The target is a bacterial XRE family transcriptional regulator.

Target sequence: MPTSKRPASDARKVFGIRLREARWERDLTLEDVAEKADMNWSYIAQVERGERNVSIDNLAALADAVDMALPDLLQPLPAGTDDQKTQAVSKKKKQTNG

Starting nanobody, numbered sequentially along the chain: EVQLVESGGGLVQTGGSLRLSCTASGSLSSFSILGWYRQVPGTQYELVAGINRSERKGYEDSVKGRFTISRDNAKNTLYLQMNSLKPEDTGMYYCAGKPAGSPPYSWGQGTQVTVSS

Structure prediction before any mutation:
């Protein structure tokens, strides 16, 4: 049984934020989305926090539940500054290690 | 394109309060959802609070009861009232809005909030 788990990826966090935005935009509760997606609301809360490795079928079901196209829920955060901040973090790590 | 500019950040002690403002170059009513986001250096973004077109509000669990999002459409300004601040609230705060339809979001340049212990 594999003992290592992947850390939360940027994609998990981006989807979680986009899902929560879409849900709030439509004034839906976690329970509303759970009913539409046939999922547990606690699982959806974890997805919104970026804490779950979600299968592509479950991503699609969640997108349908909030009436969004799946690619729109995977778009990067509103500014490309995330990439520049990721570079700054990497530069910080290199400096700390050097 | 509507531009957003944050202000009101600063240094405050634990337990203190700050009010962030986000002023739009156009009408705030053009956004179907407006939100405040934060990032601690070296971490990913968090969606802190949002307000939809019907004035319904959502909050990240860690700020519920302490933060209040609001907007004044006449002043084209979105606010975040931040009470009972904790060191964990330290970060760069951004406002953003999604227009009706699909992306892109309008996104501000950020204002720094630093909460000392």
């Amino acid at each position: 049984m594999p003992t290592s788990k992947r850390p939360a990826s940027d994609a998990r966090k981006v989807f979680g934020i986009r899902l929560r935005e879409a849900r709030w935009e439509r004034d839906l509760t976690l329970e509303d989305v759970a009913e539409k997606a046939d999922m547990n609301w606690s699982y959806i809360a974890q997805v919104e926090r970026g804490e779950r490795n979600v299968s592509i079928d479950n991503l699609a079901a969640l997108a349908d539940a909030v009436d969004m196209a799946l690619p729109d829920l995977l778009q990067p955060l509103p500014a490309g500054t995330d990439d520049q901040k990721t570079q700054a973090v990497s530069k910080k790590k290199k400096q700390t290690n050097g | 394109e509507v531009q957003l500019v944050e202000s009101g950040g600063g240094l405050v002690q634990t337990g203190g309060s700050l009010r962030l403002s986000c002023t739009a170059s156009g009408s705030l009513s053009s956004f179907s959802i407006l939100g405040w986001y934060r990032q601690v250096p070296g971490t990913q973004y968090e969606l802190v609070a949002g307000i939809n077109r019907s004035e319904r509000k959502g909050y990240e669990d860690s700020v519920k009861g302490r933060f209040t999002i609001s907007r004044d459409n006449a002043k084209n300004t979105l606010y975040l009232q931040m009470n009972s601040l904790k060191p964990e609230d330290t970060g760069m705060y951004y406002c953003a809005g999604k227009p009706a339809g699909s992306p892109p979001y309008s996104w501000g340049q950020g204002t720094q909030v630093t909460v000392s212990s």

All structures and outcomes here are computed predictions, and none has been tested experimentally.

## Variant 1: I33→L, K57→T

In the binder, I33 of CDR1 rests against target W24 and E25, while K57 of CDR2 has no lasting contact. The variant's predicted grip is tighter than the starting design's, and it becomes the incumbent with both mutations. L33 keeps both neighbors and also reaches target E21, whereas T57 stays clear. Leucine branches farther from the backbone and may fit this stretch of helix better, although its effect is not isolated.

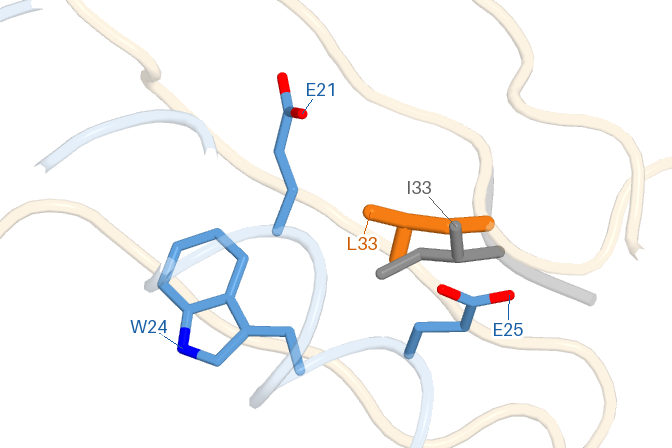
I33→L beside target E21, W24 and E25, with the old side chain gray, the new one orange and target residues blue. Dashes in these pictures mark polar contacts in a single prediction; the text follows the consensus of the predictions, so the two can differ.

## Variant 2: N52→D, Y59→N, Y105→G

In CDR2, N52 hydrogen-bonds to the backbone of target W24 and leans on E25, while Y59 grazes W24. Y105 of CDR3 lies against target R18 and E21, hydrogen-bonding to the latter. Together the mutations seem to hurt predicted binding badly, and the incumbent stays. No reliable binding mode emerges. One plausible cause is that aspartate lacks asparagine's amide donor and brings negative charge near target E25 and D27.

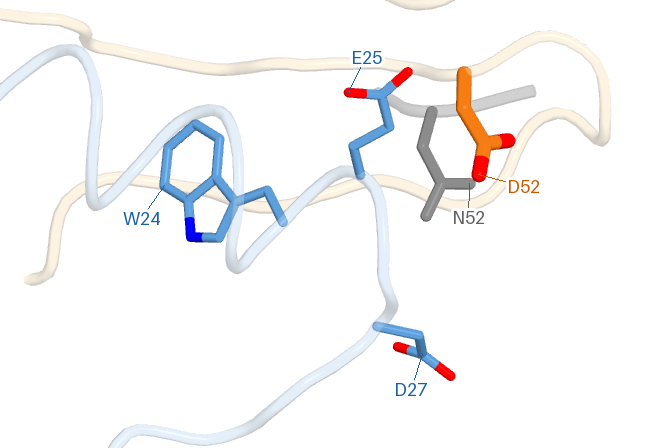
N52→D with target W24, E25 and D27.

## Variant 3: G58→I, K98→G, Y105→Q

G58 of CDR2 brushes target W24, K98 of CDR3 forms a salt bridge with target E25, and Y105 contacts target R18 and E21. In the model, this mutant looks like a large step backward and is dropped. The binder shifts: I58 meets W24, G98 and Q105 hold no contacts, and binder Q44 loses its hydrogen bond to target D10. A new bond from N52 to target D27 does not compensate. The lost salt bridge and added bulk at 58 are both plausible causes.

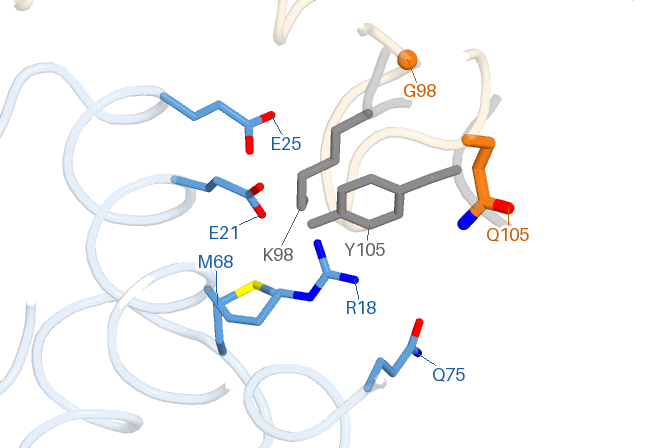
K98→G and Y105→Q with target R18, E21, E25, M68 and Q75.

## Variant 4: A100→I, S102→T, Y105→S

Within CDR3, A100 and S102 only skim target E25 and D72, respectively, whereas Y105 engages R18 and E21. The predicted grip is about as tight as before, so the incumbent stands. I100 and T102 make no stable contact, and S105 just grazes target P78. Despite its hydrogen bond, the tyrosine appears dispensable.

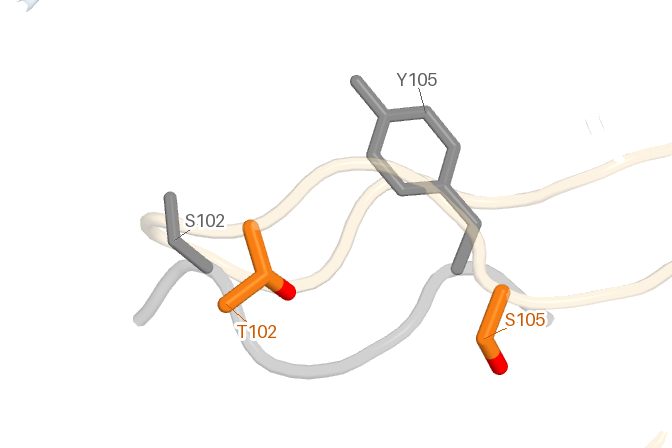
Y105→S and S102→T, with the old binder laid onto the new pose and no target residue close enough to draw.

## Variant 5: S32→L, N52→D

S32 of CDR1 hydrogen-bonds to target E25, and N52 to the adjacent W24 backbone. The pair seems to damage predicted binding severely and is discarded. The model cannot place the binder with confidence. Leucine has no hydroxyl to offer E25, and aspartate would normally be unable to donate to a backbone carbonyl, so two neighboring polar anchors are probably lost together.

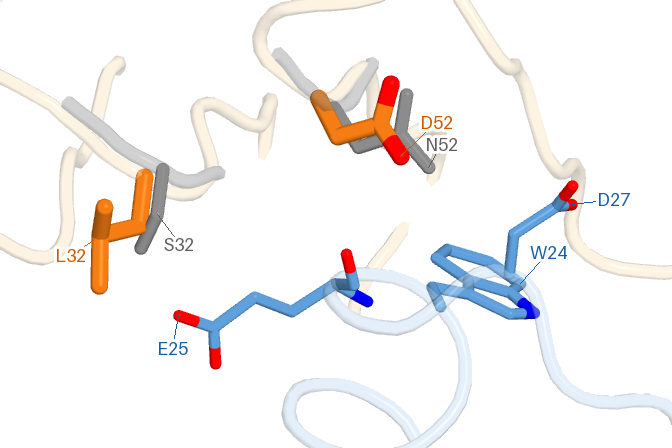
N52→D and S32→L laid onto the earlier design's pose, with target W24, E25 and D27.

## Variant 6: N52→D, Y59→W

These CDR2 mutations replace N52, which bonds to the backbone of target W24, and Y59, which lightly touches that residue. The mutant looks like a major computed setback and is not kept. Its placement is again uncertain. Aspartate at 52 is common to variants 2, 5 and 6, making it the leading suspect, although the larger ring at 59 could contribute.

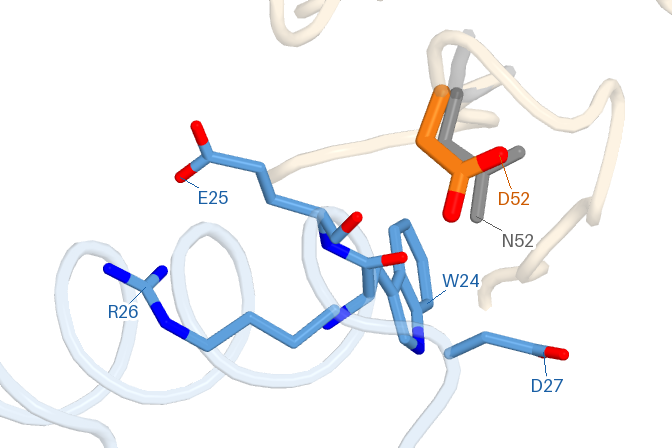
N52→D laid onto the earlier design's pose, with target W24, E25, R26 and D27.

## Variant 7: S102→G, Y105→H

S102 sits at the margin of target D72, and Y105 lies against target R18 and E21. The modelled grip is essentially unchanged, and the incumbent is retained. Neither G102 nor H105 keeps a persistent contact. As in variant 4, the interface seems to manage without either original side chain.

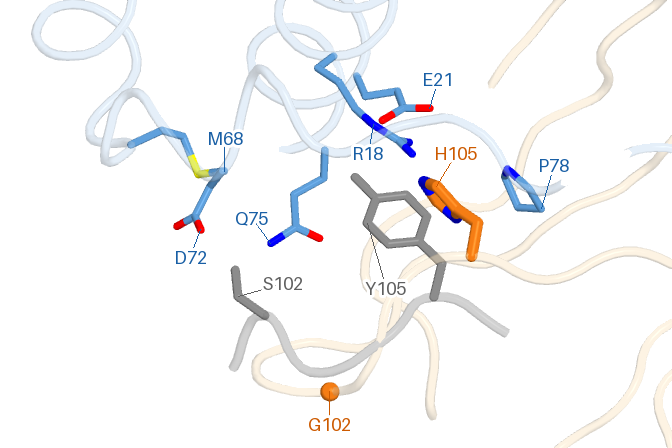
Y105→H and S102→G with target R18, E21, M68, D72, Q75 and P78.

## Variant 8: S32→G, N52→Y, S102→A

S32 and N52 hydrogen-bond to target E25 and the W24 backbone, respectively, while S102 skims target D72. The combination appears very harmful to predicted binding and is rejected. No dependable complex is modelled. Position 102 has tolerated other substitutions, so the likelier causes are the missing hydroxyl at 32 and the bulky ring replacing the amide at 52.

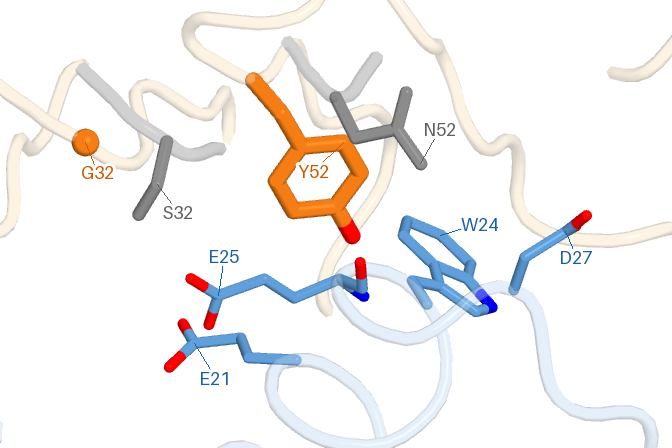
N52→Y and S32→G with target E21, W24, E25 and D27.

## Variant 9: G50→D, Y59→I, Y105→N

G50 and Y59 of CDR2 both brush target W24, and Y105 contacts target R18 and E21. By prediction, the mutant is a large step backward, leaving the incumbent in place. The binder finds no well-defined position. Since Y105 can be replaced, suspicion falls on CDR2, where aspartate at 50 may force a charge into the space beside the W24 ring.

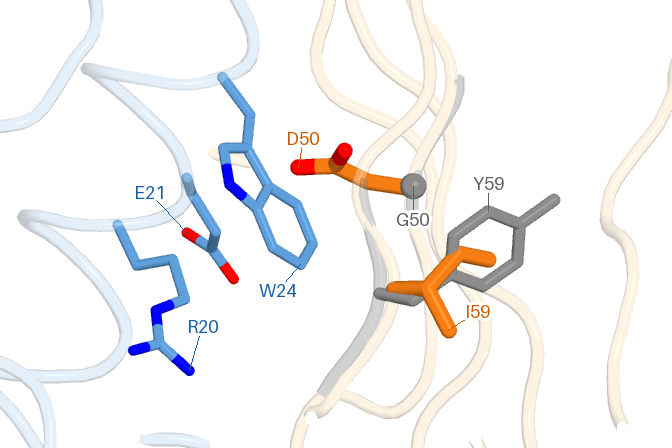
G50→D and Y59→I laid onto the earlier design's pose, with target R20, E21 and W24.

## Variant 10: N52→F, G58→F, Y59→L

All three binder positions border target W24, with N52 bonding to its backbone and G58 and Y59 touching it lightly. The expected grip is far looser, and the variant is set aside. The model settles on no trustworthy arrangement. Although tryptophan often pairs well with hydrophobic groups, two added rings may crowd it, and phenylalanine cannot replace the N52 hydrogen bond.

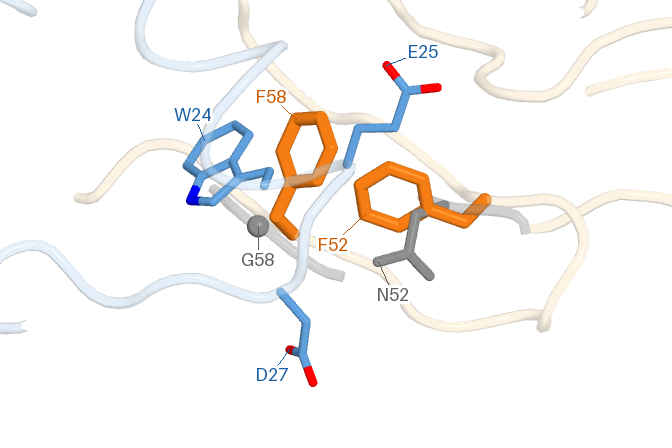
N52→F and G58→F with target W24, E25 and D27.

## Variant 11: G50→I, G58→V, A100→H

G50 and G58 make slight contact with target W24, as A100 does with target E25. These mutations seem to weaken predicted binding greatly and are not carried forward. I50 now presses on W24 and V58 on R20 and W24, while H100 is disengaged and binder R56 no longer rests against target D27. The added contacts bring no net benefit, perhaps because the glycines leave room that W24 needs.

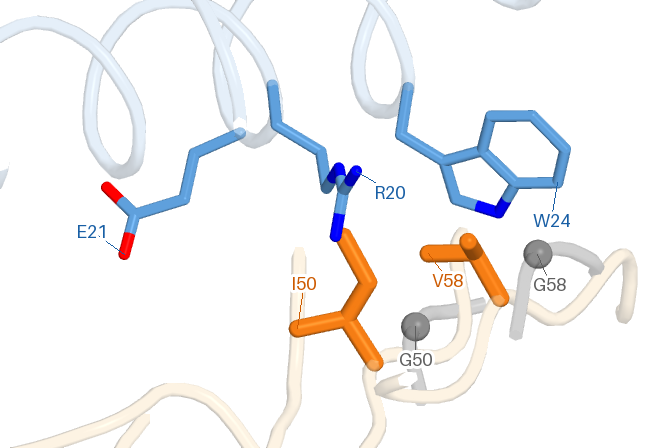
G50→I and G58→V with target R20, E21 and W24.

## Variant 12: L33→P, N52→S, G58→D

L33 spans target E21, W24 and E25, N52 bonds to the W24 backbone, and G58 grazes W24. The mutant looks much worse in the model and is dropped. Its binding mode is unresolved. Proline may distort CDR1, serine may be too short to bond as asparagine does, and aspartate adds charge beside W24; these effects cannot be separated.

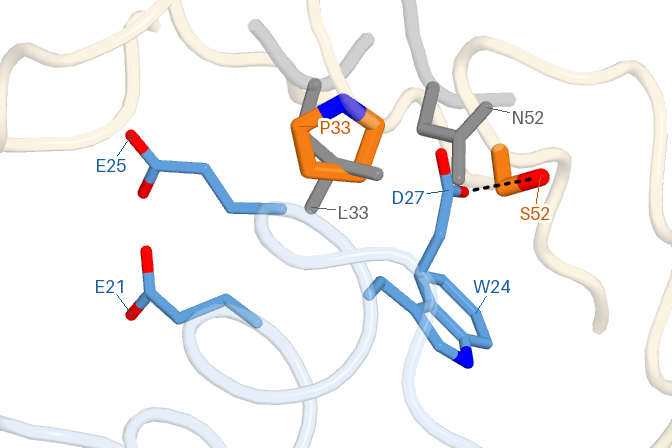
L33→P and N52→S with target E21, W24, E25 and D27.

## Variant 13: N52→F, R56→H, Y59→M

In CDR2, R56 forms a salt bridge with target D27, N52 bonds to the target W24 backbone, and Y59 brushes W24. The predicted grip is much looser, so the incumbent remains. The binder shifts, with F52 against W24 and E25, H56 bonded to the E25 backbone, and M59 still marginal. Binder S32 loses E25 and L33 loses W24, suggesting that the remodelled CDR2 displaces CDR1.

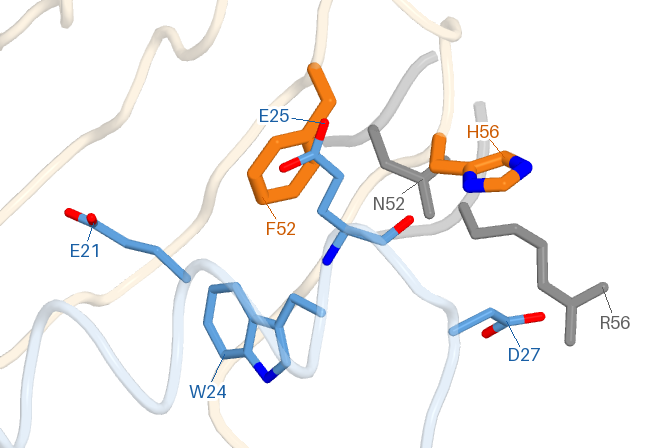
N52→F and R56→H with target E21, W24, E25 and D27.

## Variant 14: N52→I, K98→R

N52 bonds to the target W24 backbone, and K98 pairs with target E25 while lying near the like-charged R26. The pair seems to hurt predicted binding, though less than the earlier losses, and is not adopted. R98 bridges to both E21 and E25 but approaches positively charged target R18. I52 touches E25 and D27 without the backbone bond, and L33 loses W24 and E25. These costs apparently outweigh the extra salt bridge.

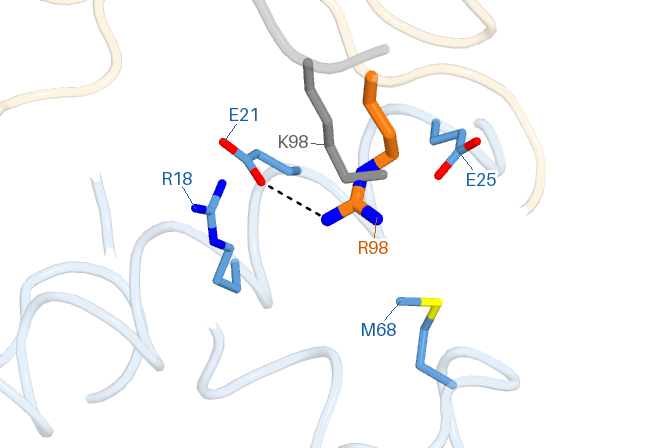
K98→R with target R18, E21, E25 and M68.

## Variant 15: S29→L, R56→K, Y105→S

S29 of CDR1 has no lasting contact, R56 pairs with target D27, and Y105 engages target R18 and E21. The mutant looks like a computed improvement and becomes the incumbent with all three mutations.

L29 stays off the target, K56 touches D27 without the salt bridge, and S105 grazes P78. The gains are hydrogen bonds elsewhere: framework Y45 to target D83, framework W107 to the target A79 backbone, and N52 to the target E25 backbone. A smaller residue at 105 may let the target segment beyond P78 settle against the framework. However, the same serine brings no gain in variant 4, so no single mutation can be credited.

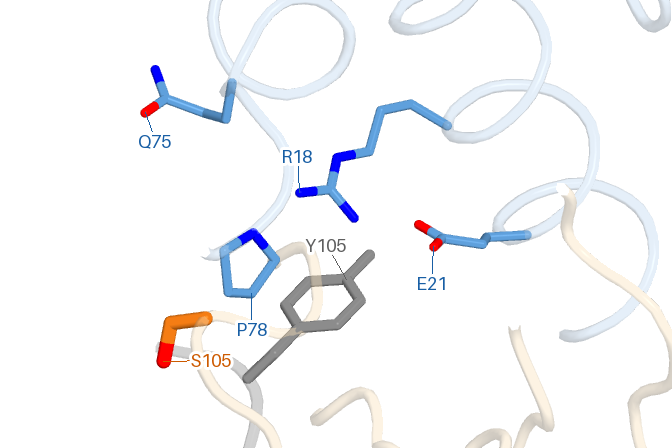
Y105→S with target R18, E21, Q75 and P78.

## Variant 16: L33→Y, S102→W, P103→K

In the new incumbent, L33 covers target E21, W24 and E25. In CDR3, S102 skims target M68, and P103 nestles against target R18, D72 and Q75. The predicted grip is far looser, and the mutations are rejected. The binder shifts: Y33 loses W24, W102 meets D72 and Q75, and K103 holds no contact. Framework Y45 loses its bonds to target G80 and D83, and Y94 loses G80. The larger rings and the loss of proline's rigidity may all disturb the fit.

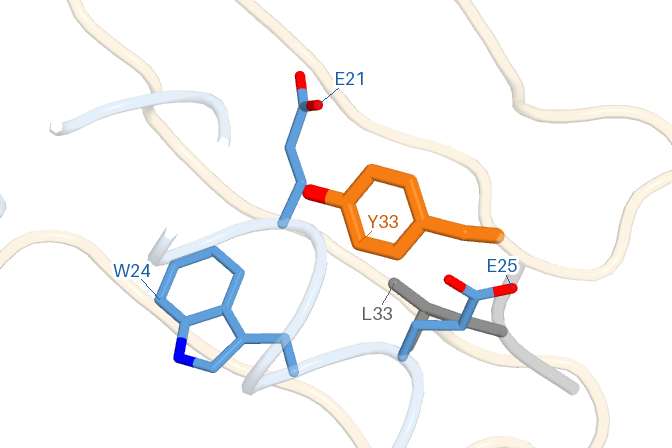
L33→Y with target E21, W24 and E25.

## The resulting design

Variant 15 is the best design overall, with a confidently modelled interface and far better predicted binding than the start. It carries S29→L, I33→L, R56→K, K57→T and Y105→S.

Final sequence: EVQLVESGGGLVQTGGSLRLSCTASGSLLSFSLLGWYRQVPGTQYELVAGINRSEKTGYEDSVKGRFTISRDNAKNTLYLQMNSLKPEDTGMYYCAGKPAGSPPSSWGQGTQVTVSS

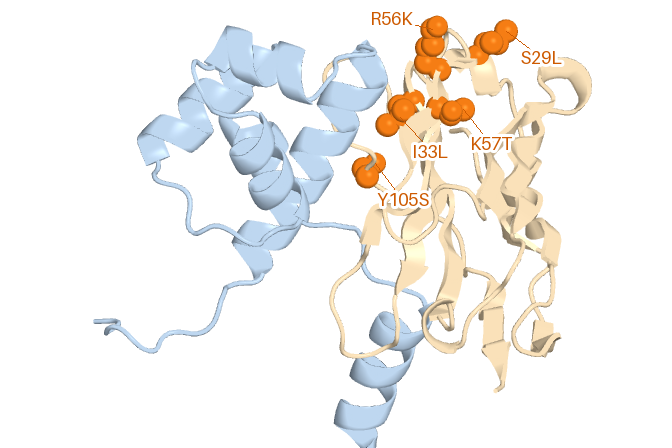
The final complex, with the target pale blue, the binder pale orange and side chains that differ from the start as orange spheres.

## What the target wants

The predictions favor a close fit to the target helix bearing E21, W24 and E25. On the binder, this means a small hydroxyl at 32 and lysine at 98 for E25, a medium aliphatic residue such as leucine at 33, and asparagine at 52 for backbone hydrogen bonds. Glycines at 50 and 58 appear to leave room for W24. Each preference is inferred from mutations made in combination.

P103 and P104 of CDR3 meet target R18, and the framework, never mutated here, supplies much of the remaining interface. Binder Y37 hydrogen-bonds to target E21, Q44 bonds to D10, and L47 lies against R20, E21 and W24. The aromatic Y45, Y94 and W107 hold the target segment from L77 to D83. Binder positions 102 and 105 accept small residues, and lysine serves at 56 without a salt bridge.

The predictions argue against replacing N52, adding bulk or negative charge at 50 and 58, and removing the side chains that bond to target E25. Extra contacts are not favored when they come at the expense of these anchors.